# Editing a minibinder against a bifunctional nuclease family protein

The target is a bifunctional nuclease family protein from Planctomycetota, possibly a single domain of it. Its site comprises a strand, a neighbouring helix and the loops that follow them.

Target sequence: MLAEIPVELSKVEIRERSPQQLILLQEIGGERKIPIAIGILEAFEIERKLLGSAAPRPMTHDLMGSILDALDVRLEQIVITDLRDHTFFAALHLRLPDGGTQVIDARPSDAIALAVQKKAPMFALEHVLDKVNQAE

Starting 70-residue minibinder: SVEFKFIRDGDDEDDKIAKEYFHKILSAKNREEAKKYLKEAKKYFPEKKDLLRIFKQKANYFYGIPLDFQ

Modelled complex:
């Protein structure tokens, strides 16, 4: 059985000369951290969601949120589910109008952007936190 | 609250002025104000090609300002 550990976005770091930018998820009530590499365009979207800024047109994540709203589907949570070969995996947990649940594979950057947009809680499976900390 | 850092040239310290322009381009009222901030950043950082490329990518991404905008 895999425990879901609550985490929060704690840092976004833009590095001028790196092709990859950094987001940091931090365990709520603990000290463990998950550094996740993302692209510059994903960092722009996460910044926009954090600041609550509108774009002139609906961007992709805005459109995704609007589709969920139109179908009366709620983003219940996101979960960072695995780390394999230096790649993190995530899942969206959706609550359907009939009370059912749908779990959808997602890139962590997309999951986090939607979670910020929808103010949904974020979690990581404990084995992910364990894997990240083994190299220390 | 989320900490936002902008790290230049492998420096581990936050560059507050670069960060200010990074956020201003997003927070512009319209395309013309974003162009204004991009021009100001070019004056402030005239030879920092990698930094200005990030600002141009952002302006292009949100406002459609061409990447070669002068």

Every structure and binding effect described here is computed, not measured. Each mutant is made from the running best and compared with it.

## Y61S

What does Y61S do in the binder's third helix?

Prediction: A loss. Tyrosine lies against target L41, F44 and M59 and hydrogen-bonds to E45, whereas serine hardly reaches this patch. It probably leaves hydrophobic surface uncovered. The start remains the running best.

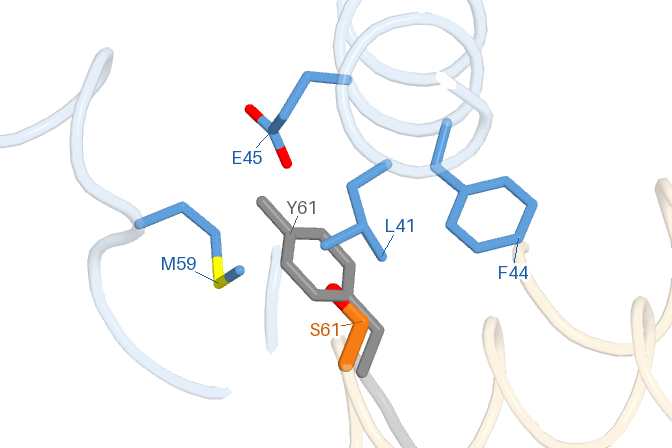
Y61S near target L41, F44, E45 and M59, with the old side chain gray, the new one orange and target residues blue. Each close-up shows one of several predicted models, with close polar atoms joined by dashes; the discussion ignores those that don't recur across predictions.

## I7N and K58L

What follows from I7N in the binder's strand and K58L in its third helix?

Prediction: A large gain. Asparagine adds a hydrogen bond to target E13, though the backbone bond to E16 goes. Leucine gives up lysine's salt bridge with target E47 but stays against F44, whose ring may prefer a nonpolar neighbour. Either edit could be responsible, and both carry forward.

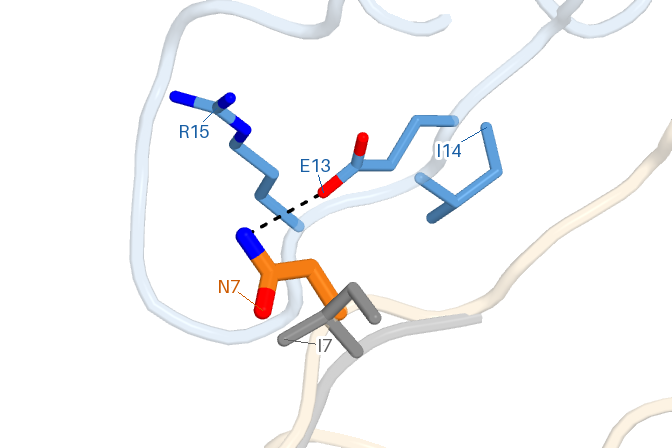
I7N beside target E13, I14 and R15.

## V2T and R8M

How do V2T and R8M, flanking the binder's strand, fare?

Prediction: Little change. Threonine keeps valine's contacts and hydrogen-bonds to the backbone of target L9. Methionine still touches target E16 but cannot form arginine's salt bridge. The effects may cancel or both be small, and neither edit is kept.

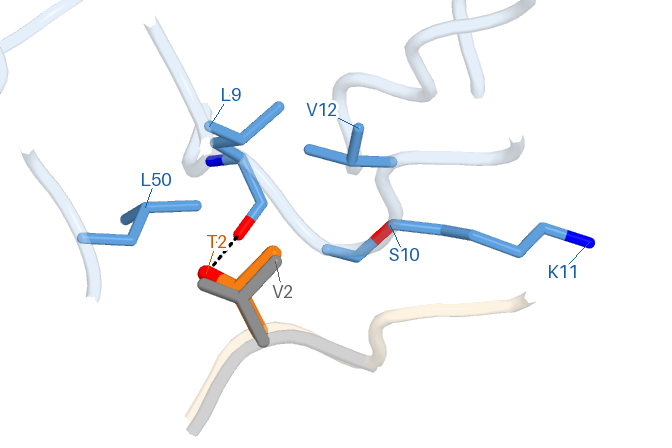
V2T among target L9, S10, K11 and L50.

## E3Y and L26W

What happens with E3Y in the strand and L26W in the binder's first helix?

Prediction: The pair brings a large loss and is dropped. Tryptophan adds contact with target F44, but the strand pairing slips: binder residue 3 bonds to target V12 and I14 instead of S10 and V12. Binder V2 also leaves target L9, S10 and K11. Either bulky ring might cause the shift.

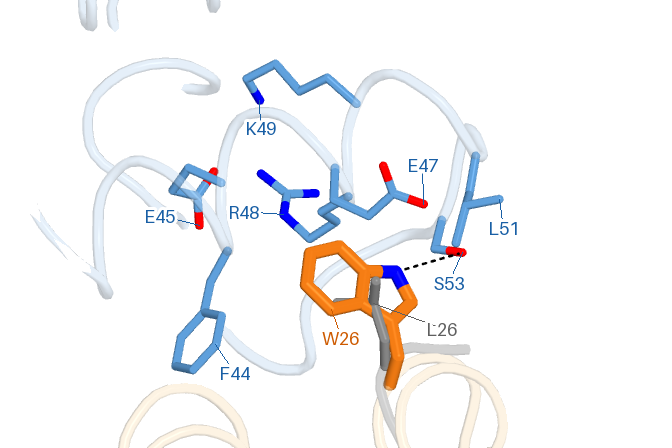
L26W with target F44, E47, R48 and L51.

## K5R

Does K5R, midway along the binder's strand, matter?

Prediction: Essentially no change, so lysine stays. Arginine adds contact with target K11 and preserves the backbone bonds to V12 and I14, which plausibly matter more than the choice of positive side chain.

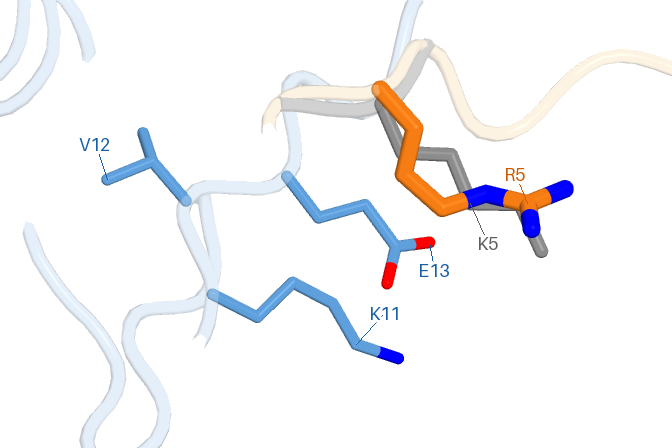
K5R alongside target K11, V12 and E13.

## F6K and L58F

What comes of combining F6K in the strand with L58F in the third helix?

Prediction: A large loss results, and neither edit survives. The binder sits differently, with F58 reaching target L41 and M59 as well as F44. Binder F6 rests on target I14, but lysine finds no stable partner. New charge, extra bulk or both may disturb the fit.

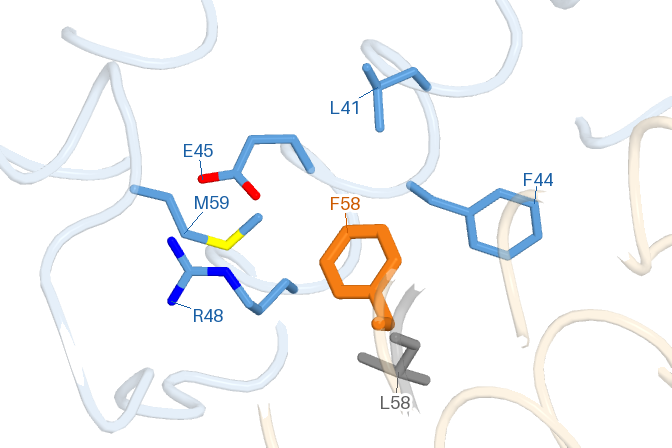
L58F near target L41, F44 and M59, with the old binder laid onto the new pose.

## F6N and Y61L

How does the binder respond to F6N with Y61L?

Prediction: With a large loss, leaving the running best in place. Binder residue 6 moves from target I14 to E16, and binder S1 pairs with target V12, suggesting another strand slip. Leucine retains tyrosine's hydrophobic partners but loses target E45. The two effects cannot be separated.

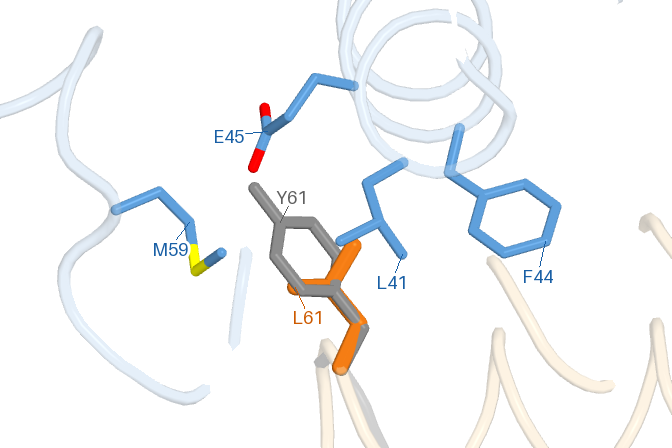
Y61L facing target L41, F44, E45 and M59.

## F4I and F6P

What if the strand takes both F4I and F6P?

Prediction: This mutant shows a large loss and is discarded. Both phenylalanines contact target I14, and binder F4 also meets target V12 and E47. The mutant cannot be placed reliably, so its contacts are unknown. Proline restricts the backbone and lacks an amide hydrogen, so it may disrupt the strand.

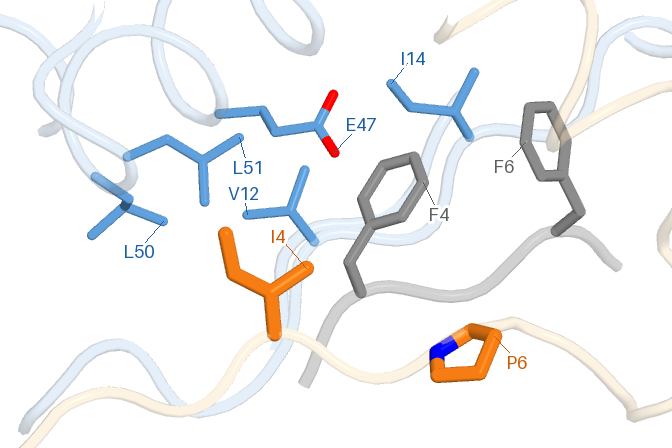
F4I and F6P with target V12, I14 and E47.

## L26W and L51F

What do L26W and L51F do in the binder's first and third helices?

Prediction: Together they give a large loss and are not kept. Binder L26 nestles against target E47, R48 and L51, while the binder's own L51 touches target E16. The mutant's placement is too uncertain to interpret. Both mutants containing L26W fare badly, hinting that tryptophan is too big, although it is never tested alone.

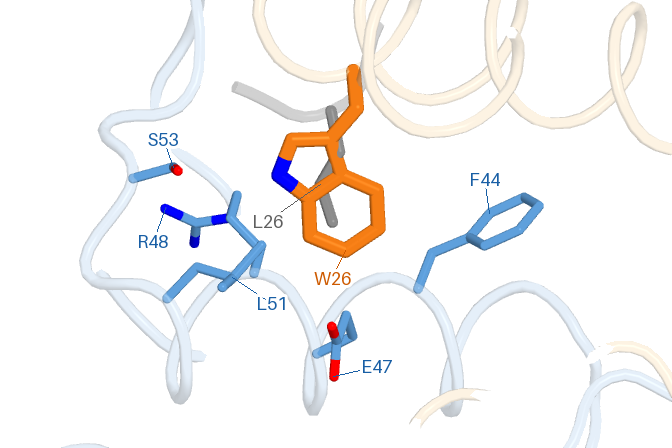
L26W near target E47, R48 and L51.

## R8S and Y61V

Where do R8S and Y61V lead?

Prediction: To a loss, so both are set aside. Serine forfeits the salt bridge with target E16. Valine only grazes target L41 and M59, losing F44 and E45. Poorer coverage of that patch is the likelier cause, since other mutants replace binder R8 with little effect.

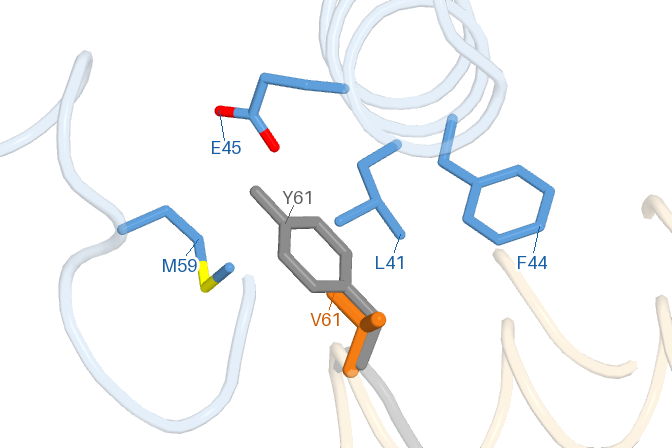
Y61V beside target L41, F44, E45 and M59.

## D9E

What does lengthening an acidic loop residue through D9E do?

Prediction: The outcome is about level, and aspartate stays. Both side chains form a salt bridge with target R17, suggesting that this pairing tolerates either length.

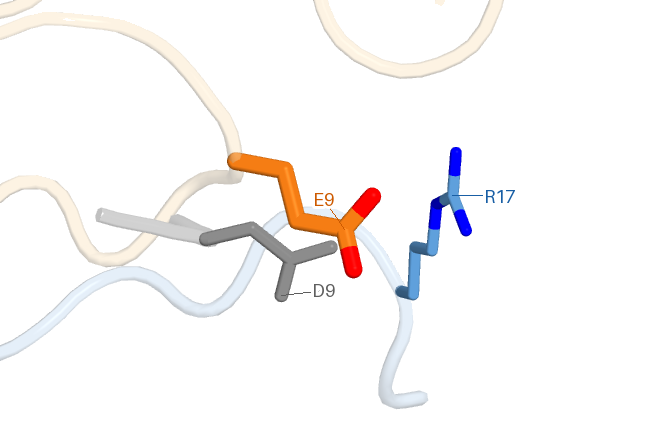
D9E next to target R17.

## F4H and S27T

How do F4H in the strand and S27T in the first helix perform?

Prediction: A loss, and neither carries forward. Histidine hydrogen-bonds to target E47 but abandons V12 and I14, while binder H23 loses its bond to that glutamate. Threonine touches target S53 without serine's hydrogen bond. Lost hydrophobic and polar contacts could both contribute.

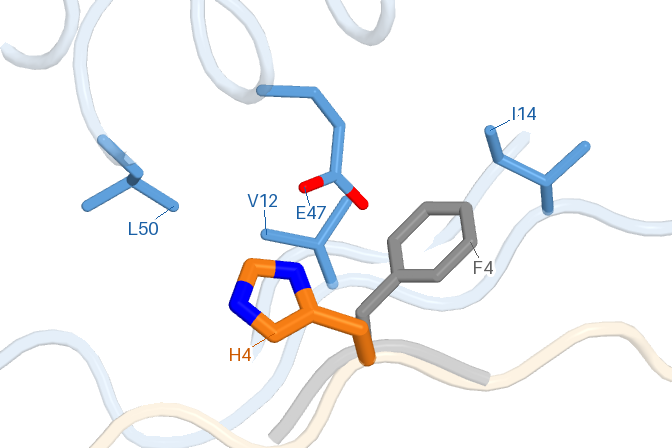
F4H among target V12, I14, E47 and L50.

## F62Y

What happens when F62Y adds a hydroxyl in the third helix?

Prediction: The edit brings a gain and joins the running best. Tyrosine retains the ring's contacts with target F44, E45, R48 and M59 and also reaches A55. It adds hydrogen bonds to the target's E45 side chain and the backbone of F44 and E45. These probably explain the gain, even though binder Y61 loses contact with target F44.

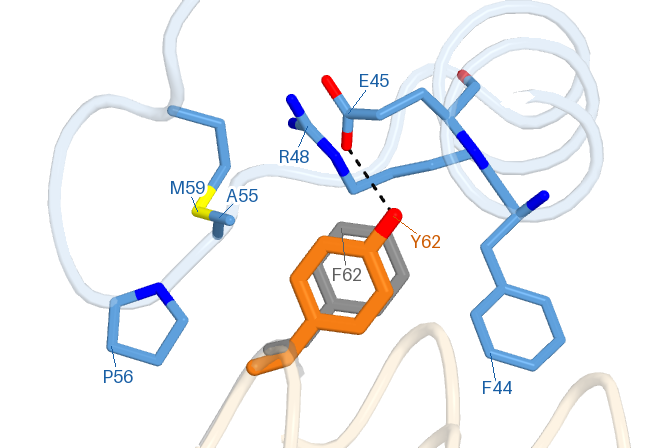
F62Y with target F44, E45, R48, A55 and M59.

## E3Q and L51Y

What is the effect of E3Q in the strand plus L51Y in the third helix?

Prediction: A loss follows, so the running best stands. Glutamine keeps the backbone bonds to target S10 and V12, and tyrosine meets target E16 as leucine does. The contacts do not explain this result.

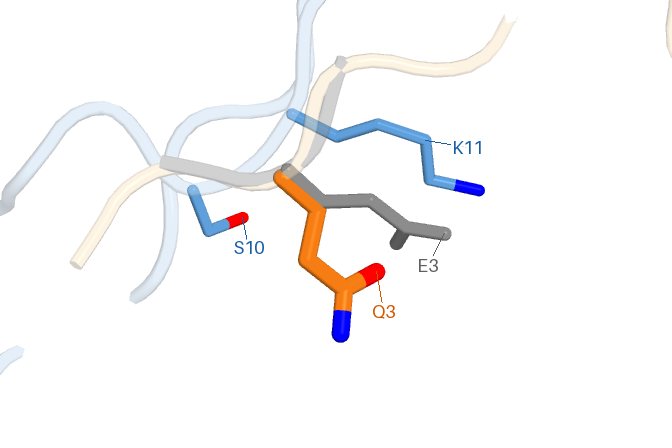
E3Q alongside target S10 and K11.

## N7Y and R8N

What about N7Y and R8N, where the binder's strand ends?

Prediction: No appreciable change, and neither is adopted. Both positions keep their neighbours, but the hydrogen bond to target E13 and the salt bridge with E16 disappear. Neither interaction seems essential.

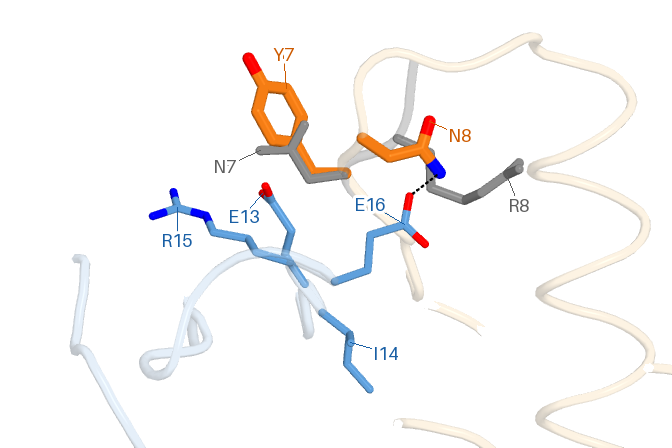
N7Y and R8N near target E13, I14, R15 and E16.

## F6I and D50R

How does F6I in the strand fare with D50R in the third helix?

Prediction: A gain, making this the running best. Isoleucine only brushes target I14. Arginine stays against target E16 and R17 but replaces a salt bridge to R17 with like charges close together. These contacts do not explain the gain, though new backbone hydrogen bonds from binder N7 and D9 to target E16 may contribute.

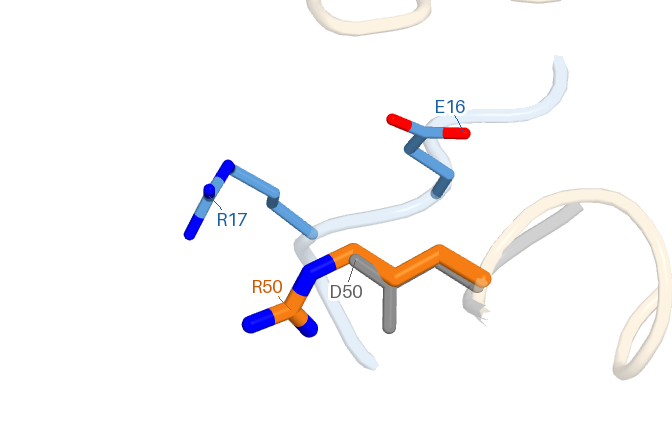
D50R beside target E16 and R17.

## F6I, I7N, D50R, K58L and F62Y together

The overall best carries these five edits, with a large predicted gain over the start and a confidently modelled interface.

Final sequence: SVEFKINRDGDDEDDKIAKEYFHKILSAKNREEAKKYLKEAKKYFPEKKRLLRIFKQLANYYYGIPLDFQ

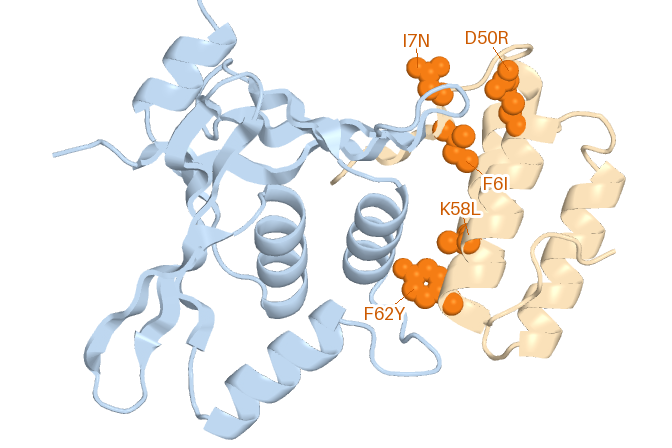
The whole final complex, with the target pale blue, the binder pale orange and side chains that differ from the start as orange spheres.

## What this target wants

The predictions favor a binder strand whose positions 3, 5 and 7 pair with the target backbone from S10 to E16. Phenylalanine at binder position 4 covers target V12 and I14. Position 6 appears to need a hydrophobic residue suited to a strand, even with little direct contact.

Along the target helix, they favor leucine at binder positions 26 and 58, tyrosine at 61 against target L41 and M59, and tyrosine at 62 bonding to target E45. Binder F22, H23 and I54 also line this surface but are untested. Positions 2, 5, 7, 8 and 9 tolerate some variation.

The predictions disfavor small side chains at binder position 61. On the less certain evidence of paired edits, they also argue against histidine at 4, tryptophan at 26, aromatic rings at 51, and lysine, asparagine or proline at 6.